# Nanobody design against an Aeromicrobium DUF192 domain-containing protein

Target sequence: MTRLIVDGRDVAPVEIADTARSRRRGLLGRDGIDGALWLRPCRHVHGLRMRFDLDIAHVTRSGHVIAVDVLRRNRLGSFQRGTASIIEAERGAFEQWGLVAGSHVAAEPAS

Starting nanobody, numbered sequentially along the chain: EVQLVESGGGLVQAGGSLRLSCVASGITISGLLLAWYRQPPGNERDWVATILDDFTTYADSVKGRFTVSRDNAKNTLYLQMNSLEPEDTATYYCWDNDRMIWGQGTLVTVSS

Structure prediction before any mutation:
């Protein structure tokens, strides 16, 4: 079980989408997610045909969060120069985790 | 083999218009998130526009002047560029977001 680490804190489970198929699928067909989906590599996301709104984080290759934004259903996501990957979660989850621009994020196996 | 081939670049005077094409082969573009990027001389590639189905977004520097579109029957992505400025001089690339594939690029030069 992989965990999302935010500024050294284990905050949630995380699913890794690192194939073209998994990145394209994203969270389609779901009513929510426990934790986050980390699309890597990824520069562009969208909310078309999603069943819920998302928090998204733009992450550099080094794990630095450049920006966070809300992606509403049936919208294209924002673009940020320097993005290497994108983390998605249910809208409101990032606030609970303290995930903000300037955070450092990682994915680690559960202990 | 999946390929993206851009065309339609050239030399144009400031204030002019140009239409770029990106023909895809080996994939069907319907339902894909596709984008245009550009690389000015001596600079990194910058995002220009994104299209998915009927939804589009644009970089602030090109809003109101550029229009991205596609023709699914021709498997082709387009970029209509109006009111061109010298700062638009760049090599333009199309991008398939799912497969992370670039086209070969087409050079646009805008003269004063």
């Amino acid at each position: 079980m992989t965990r999302l680490i935010v500024d050294g804190r284990d905050v949630a489970p995380v699913e890794i989408a690192d194939t073209a198929r998994s990145r394209r699928r994203g969270l389609l067909g779901r009513d929510g997610i426990d934790g986050a989906l980390w699309l890597r590599p990824c520069r562009h996301v969208h909310g078309l045909r999603m069943r819920f709104d998302l928090d998204i984080a733009h992450v550099t290759r080094s794990g630095h969060v450049i920006a966070v934004d809300v992606l509403r259903r049936n919208r294209l996501g924002s673009f940020q120069r320097g993005t290497a990957s994108i983390i998605e979660a249910e809208r409101g989850a990032f606030e609970q985790w303290g995930l903000v621009a300037g955070s450092h994020v990682a994915a680690e196996p559960a202990s | 083999e999946v390929q993206l081939v851009e065309s339609g670049g050239g030399l144009v005077q400031a204030g002019g218009s140009l239409r770029l094409s990106c023909v895809a082969s080996g994939i069907t573009i319907s339902g894909l998130l596709l984008a245009w990027y550009r690389q000015p001389p001596g600079n990194e590639r910058d995002w220009v526009a994104t299209i998915l189905d009927d939804f589009t977004t644009y970089a602030d520097s090109v809003k109101g002047r550029f229009t991205v579109s596609r023709d699914n029957a021709k498997n082709t992505l387009y970029l209509q560029m109006n009111s061109l400025e010298p700062e638009d001089t760049a090599t333009y690339y199309c991008w398939d977001n799912d497969r992370m594939i670039w086209g070969q690029g087409t050079l646009v030069t805008v003269s004063s």

All structures and binding effects described here were computed, and none was measured.

## The CDR2 and CDR3 loops

Trial 1 put leucine in place of both Phe55 in the nanobody's CDR2 and Asp98 in its CDR3, and the pair was favored by the calculation. Leu55 kept the phenylalanine's contact with target Leu76 but exchanged Leu48 for Asn74 and Arg75. Leu98 gave up a salt bridge to target Arg24, kept that residue's packing contact and the backbone hydrogen bond to Arg23, and reached Ala20. Nonpolar contact with this helix may have repaid the lost charge pair, though neither mutation was tested alone. This design became the current lead.

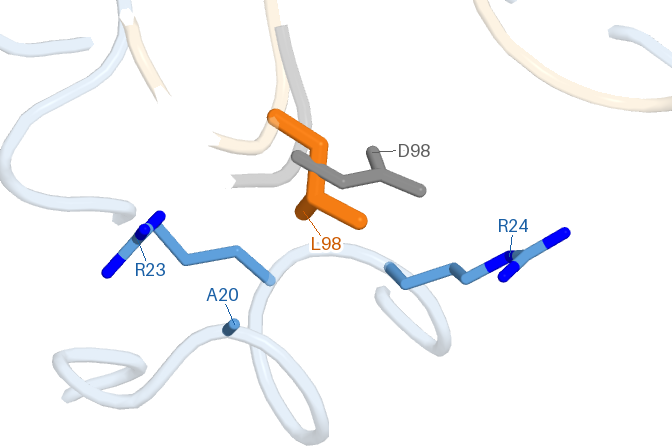
Leucine in place of Asp98 near target Ala20, Arg23 and Arg24, with the old side chain gray, the new one orange and target residues blue. These views use one predicted model apiece and draw its polar contacts as dashes; the discussion ignores those that don't recur across predictions.

With phenylalanine in place of both Leu55 and Asn97, trial 2 ranked far lower than the current lead. No reliable binding pose emerged. Asn97 had hydrogen-bonded to the backbone of target His44, which a phenylalanine side chain cannot do. Since the starting design had accommodated Phe55, position 97 was the likelier cause.

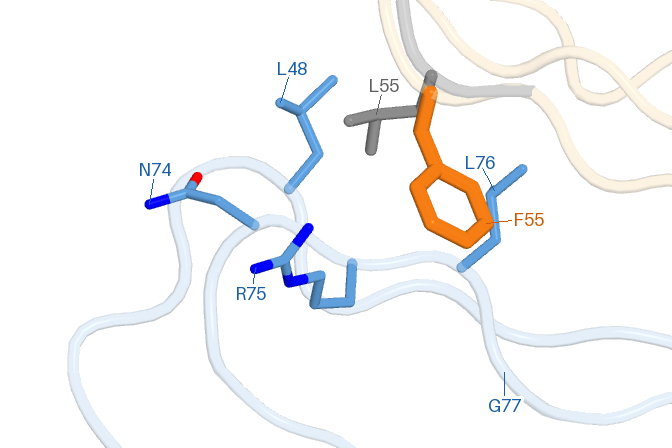
Phenylalanine in place of Leu55, overlaid on the earlier design's pose, near target Leu48, Asn74, Arg75 and Leu76.

Trial 3 combined arginine in place of Asp53 with tyrosine in place of Met100, and computed binding went up. Arg53 lay against target Leu48, as the aspartate had. Tyr100 retained the methionine's contact with target Pro41, extended to Cys42 and hydrogen-bonded to the Cys42 backbone. A flat ring tipped with a hydroxyl plausibly suited this loop by offering both packing surface and a polar anchor. Both mutations were carried forward.

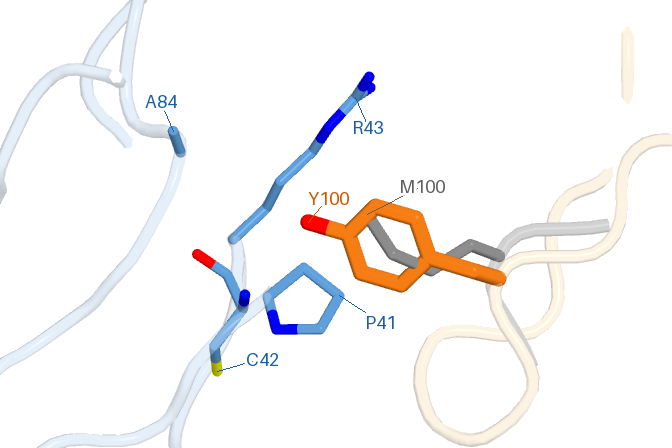
Tyrosine in place of Met100, with target Pro41, Cys42, Arg43 and Ala84.

Methionine in place of Leu52 and glutamine in place of Trp95 made trial 4 underperform badly in silico. The complex could not be modelled with confidence. In the current lead, Leu52 touched target His46, Leu48 and Leu76, while Trp95 rested against target Arg43. Losing either the branched leucine's fit or the broad indole surface could have been responsible.

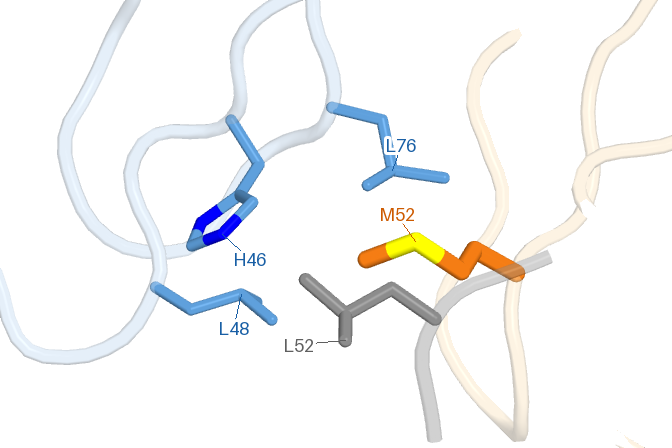
Methionine in place of Leu52, with target His46, Leu48 and Leu76.

## Around target His44 and Pro41

In trial 5, phenylalanine in place of Leu33 and glutamate in place of Tyr100 were strongly disfavored by the calculation. Phe33, in CDR1, kept the leucine's contacts with target His44 and His46 and added Val45 and Leu76. Glu100 still met target Pro41 but lost both the packing and the hydrogen bond at Cys42. The wider reach at position 33 either failed to offset that loss or brought crowding of its own.

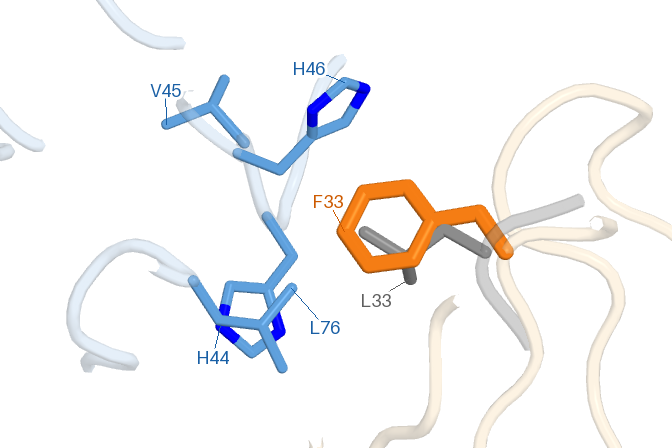
Phenylalanine in place of Leu33, with target His44, Val45, His46 and Leu76.

Trial 6 introduced valine in place of Leu55 and isoleucine in place of Leu98, and computed binding fell sharply. Val55 stayed on target Leu76 but traded Arg75 for Leu48. Ile98 reproduced the leucine's contacts with the target helix, yet the nanobody's Tyr100 lost its hydrogen bond to target Cys42. Both new side chains branch next to the backbone and might have shifted the loops, but the contacts only partly explained so large a drop.

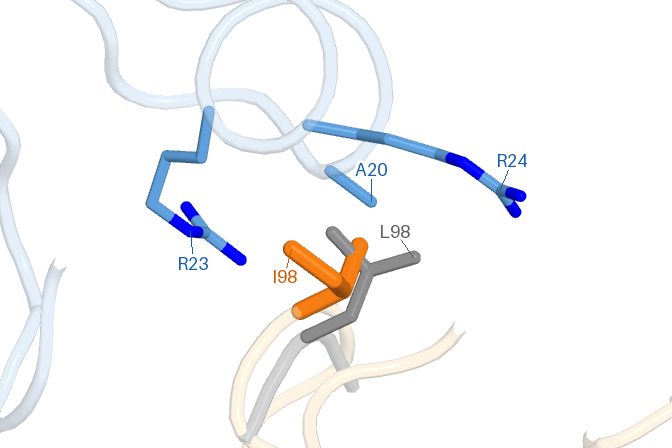
Isoleucine in place of Leu98, with target Ala20, Arg23 and Arg24.

Valine in place of Tyr100, the sole mutation of trial 7, ranked much lower. The short side chain only grazed target Pro41 and no longer reached Cys42. The nanobody's Tyr37 also lost a hydrogen bond to target His44, and its Asn97 stopped packing there. Hydrophobicity alone was apparently not enough at position 100.

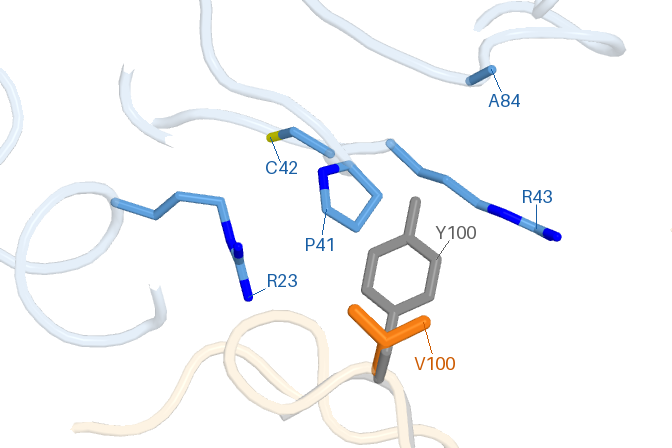
Valine in place of Tyr100, with target Pro41, Cys42 and Arg43.

Trial 8 tested tyrosine in place of Leu33, a mutation expected to hurt binding severely. The prediction gave no dependable pose. Leucine had sat against target His44 and His46, and the larger, rigid ring probably did not fit there. Phenylalanine had yielded a pose in trial 5, so the hydroxyl may have added to the difficulty.

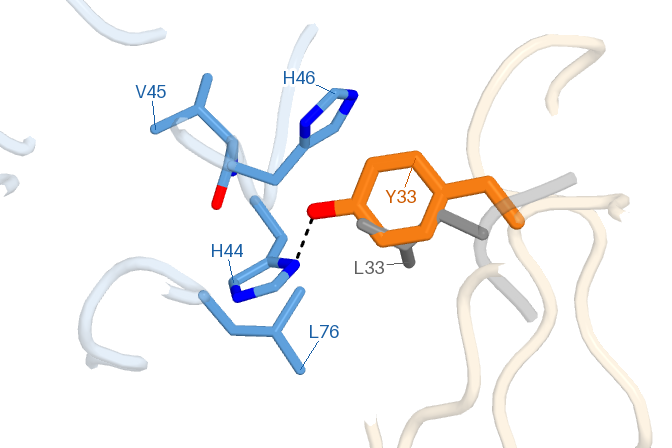
Tyrosine in place of Leu33, with target His44, Val45, His46 and Leu76.

Serine in place of Thr50, together with valine in place of Tyr100, left trial 9 far below the current lead in the ranking. Ser50 hydrogen-bonded to target His44, which the threonine had only brushed. Val100 again missed target Cys42 and made slight contact with Pro41 and Arg23. Valine alone had already caused a large drop, so serine's own effect remained unclear, except that it did not rescue the design.

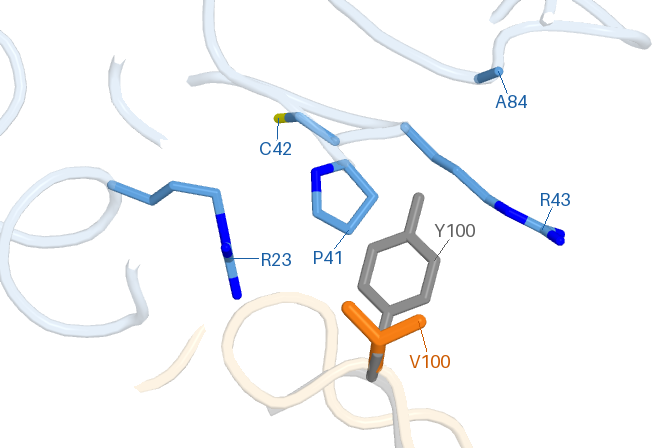
Valine in place of Tyr100, with target Arg23, Pro41, Cys42 and Arg43.

## Target Leu76 and the Cys42 loop

Trial 10, with methionine in place of Thr57, outperformed the current lead in silico. Both side chains packed against target Leu76, but the longer, flexible, nonpolar methionine may have covered it better. The surroundings shifted too. The nanobody's Thr50 gained packing against target His44, its Leu98 against target Arg23, and its Tyr37 switched hydrogen-bond partner from target His44 to Arg43. Framework packing against target His44 and Phe79 was partly lost. The gain belonged to this mutation, though possibly through the wider rearrangement, and Met57 joined the current lead.

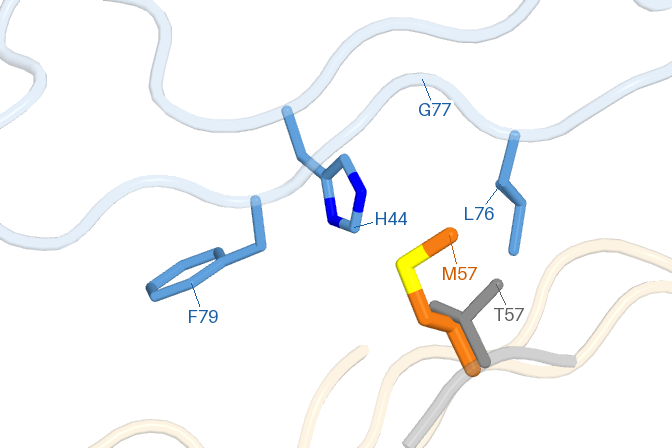
Methionine in place of Thr57, with target His44, Leu76, Gly77 and Phe79.

For trial 11, arginine in place of Leu33 and tryptophan in place of Leu52 were heavily disfavored by the calculation. The nanobody's placement became uncertain. The leucines had covered target His44 and the patch of His46, Leu48 and Leu76, respectively. A long charged side chain and a bulky ring were probably hard to accommodate there, although their effects could not be separated.

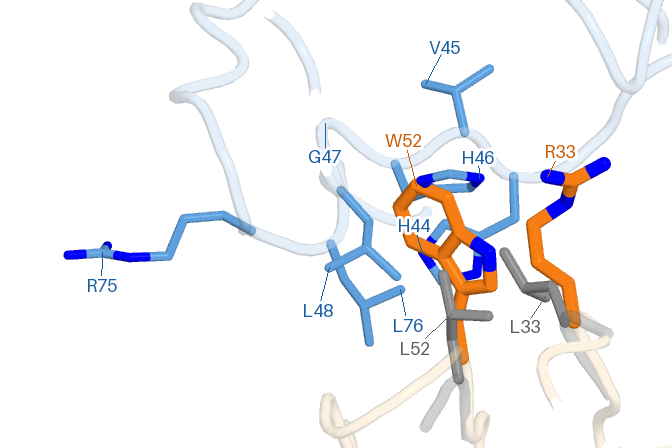
Arginine in place of Leu33 and tryptophan in place of Leu52, overlaid on the earlier design's pose, near target His44, His46, Leu48 and Leu76.

Trial 12 restored phenylalanine in place of Leu55 and methionine in place of Tyr100, and ranked far lower. Phe55 returned to target Leu48 and Leu76, leaving Arg75. Met100 held target Pro41 but nothing at Cys42. New packing by the nanobody's Tyr37 on target Phe79, and by its Trp102 on target Arg43, evidently did not compensate.

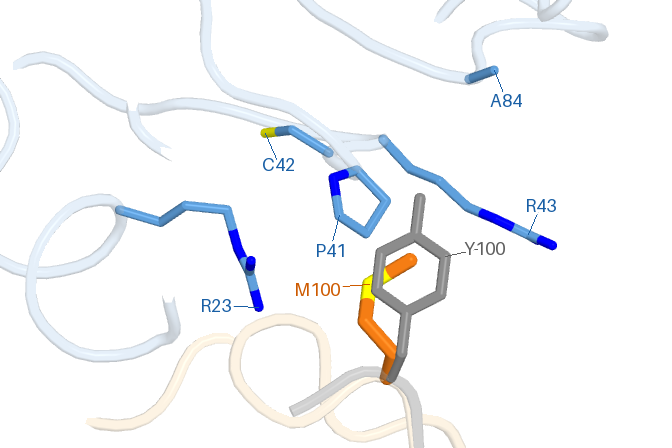
Methionine in place of Tyr100, with target Arg23, Pro41, Cys42 and Arg43.

Methionine in place of Tyr100 stood alone in trial 13, and computed binding again dropped steeply. Contact with target Pro41 survived, while the packing and hydrogen bond at Cys42 disappeared. This isolated the value of the tyrosine and suggested that it had contributed to the gain in trial 3.

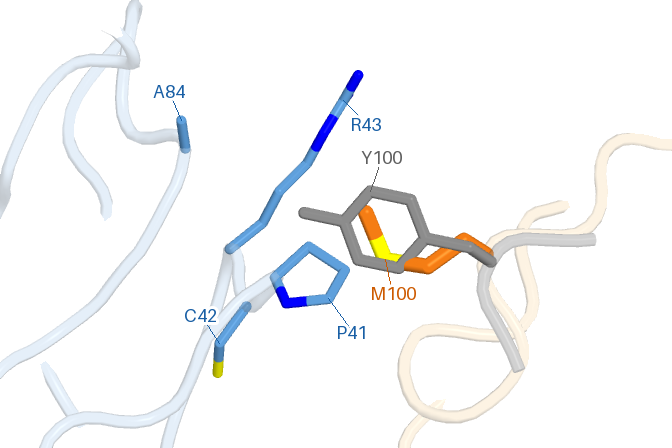
Methionine in place of Tyr100, with target Pro41, Cys42, Arg43 and Ala84.

Trial 14 paired tyrosine in place of Leu52 with arginine in place of Tyr100, and greatly underperformed in silico. Tyr52 kept target His46 and Leu48 but lost Leu76. Arg100 touched target Pro41, missed Cys42 and brought a positive charge close to target Arg43. Repulsion may have compounded the lost packing.

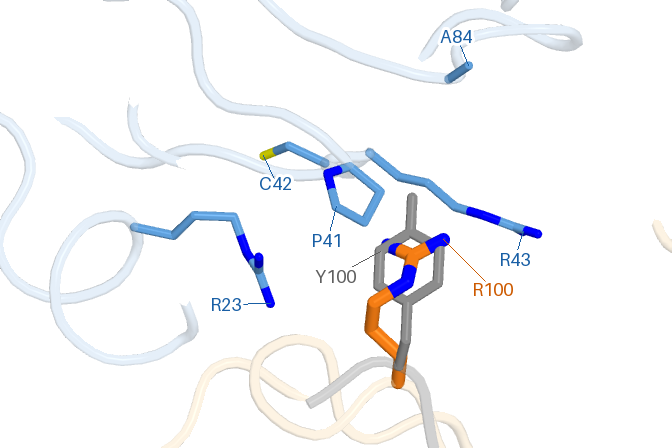
Arginine in place of Tyr100, with target Pro41, Cys42 and Arg43.

Tryptophan in place of Thr50 and aspartate in place of Tyr100, in trial 15, were expected to hurt binding considerably. No trustworthy pose was found. In the current lead, Thr50 hydrogen-bonded to target His44 and packed against both His44 and Leu76, a space that may have been too tight for an indole. Aspartate also lacked the tyrosine's ring and reach, so either mutation could have sufficed.

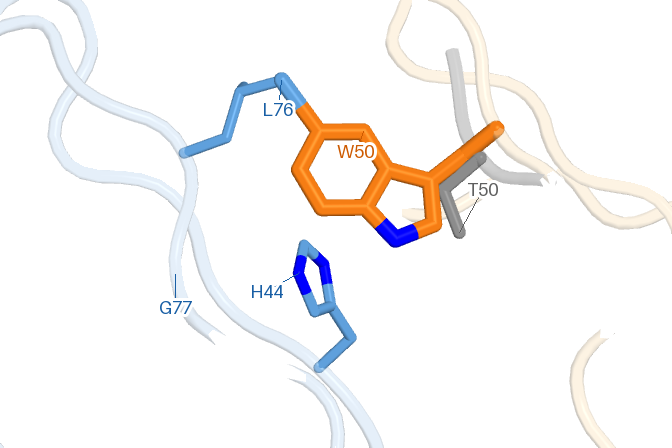
Tryptophan in place of Thr50, with target His44, Leu76 and Gly77.

## The target's histidines and the Arg24 helix

Trial 16 used glutamine in place of Leu52 and valine in place of Leu98, and ranked well below the current lead, by a wide margin. Gln52 gained a hydrogen bond to target His46 but abandoned Leu48 and Leu76, seemingly a poor trade on a largely nonpolar patch. Val98 kept the backbone hydrogen bond to target Arg23 but no longer packed against it. The nanobody's Tyr100 also moved its hydrogen bond from target Cys42 to Arg43.

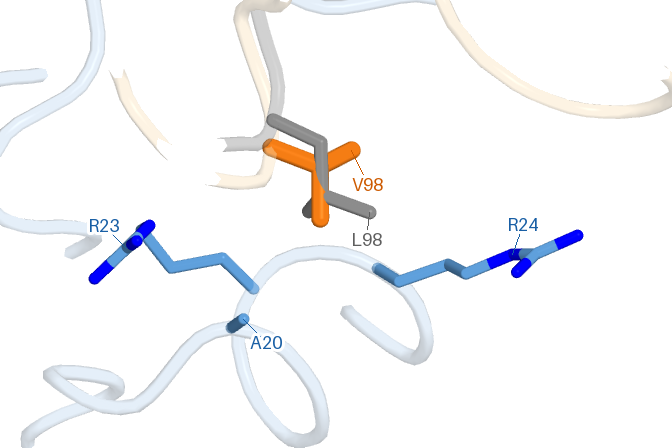
Valine in place of Leu98, with target Ala20, Arg23 and Arg24.

With phenylalanine in place of Leu52 and proline in place of Leu98, computed binding went far down in trial 17. Like tyrosine before it, Phe52 missed target Leu76. Pro98 retained target Arg24 and the backbone hydrogen bond to Arg23, but stopped packing against Ala20 and Arg23. Tyr100 of the nanobody again lost its bond to target Cys42, as with isoleucine and valine at position 98, hinting that Leu98 helped position it. Each of those trials also carried a second mutation, however.

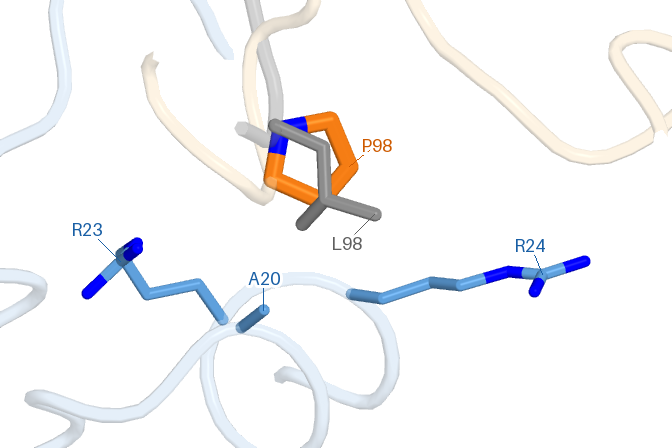
Proline in place of Leu98, with target Ala20, Arg23 and Arg24.

Trial 18 put tyrosine in place of Thr50 and was strongly disfavored by the calculation. As in the tryptophan trial, the pose was unreliable, but here no second mutation shared the responsibility. Tyrosine retained a hydroxyl, so its bulk beside target His44 and Leu76 was the probable obstacle.

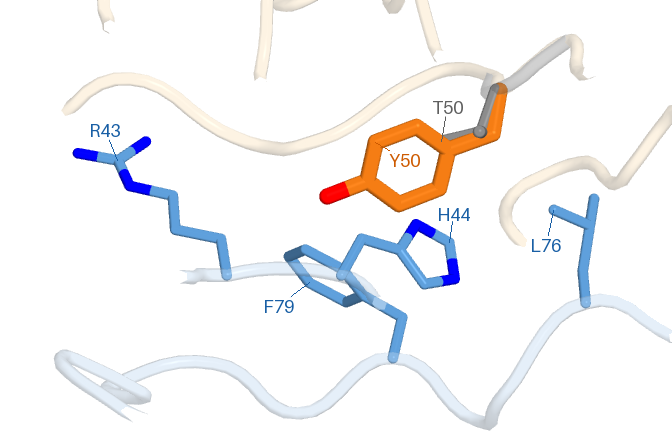
Tyrosine in place of Thr50, overlaid on the earlier design's pose, near target Arg43, His44, Leu76 and Phe79.

## The whole interface

The best design was that of trial 10, carrying Arg53, Leu55, Met57, Leu98 and Tyr100. It ranked far higher than the starting nanobody, and its interface was predicted with confidence.

Final sequence: EVQLVESGGGLVQAGGSLRLSCVASGITISGLLLAWYRQPPGNERDWVATILRDLTMYADSVKGRFTVSRDNAKNTLYLQMNSLEPEDTATYYCWDNLRYIWGQGTLVTVSS

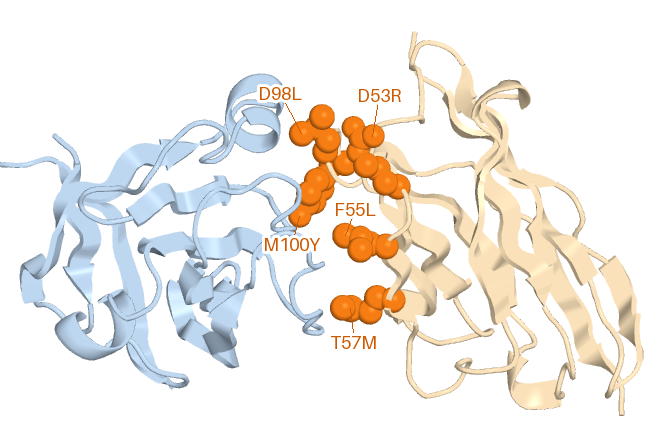
The final complex, with the target pale blue, the nanobody pale orange and side chains that differ from the start as orange spheres.

## What the target wants from a binder

The predictions favored tyrosine at nanobody position 100, packing on target Pro41 and Cys42 and hydrogen-bonding to the Cys42 backbone. Every design that replaced it ranked far lower, including those with only valine or methionine substituted.

Around target Leu48 and Leu76, they favored flexible nonpolar side chains: Leu52, Leu55 and Met57. Leu98 suited the target helix bearing Ala20, Arg23 and Arg24. Only Met57 among these was tested alone, so the leucine preferences are less certain.

Near target His44, the favored designs kept modest side chains: nonpolar Leu33, and hydrogen-bonding Thr50 and Asn97. They also kept Trp95 and Tyr37 at target Arg43, Trp47 on target Phe79, and a salt bridge from Asp46 to target Arg81. Charge pairing with this arginine-rich surface was not always needed, since the best design tolerated its Arg53 near target Arg49 and its Arg99 near target Arg24.

The predictions argued against aromatic bulk at nanobody positions 33 and 50 and, more tentatively, at 52 and 97. Above all, they disfavored mutations that gave up the hold on target Cys42, even when new contacts appeared elsewhere.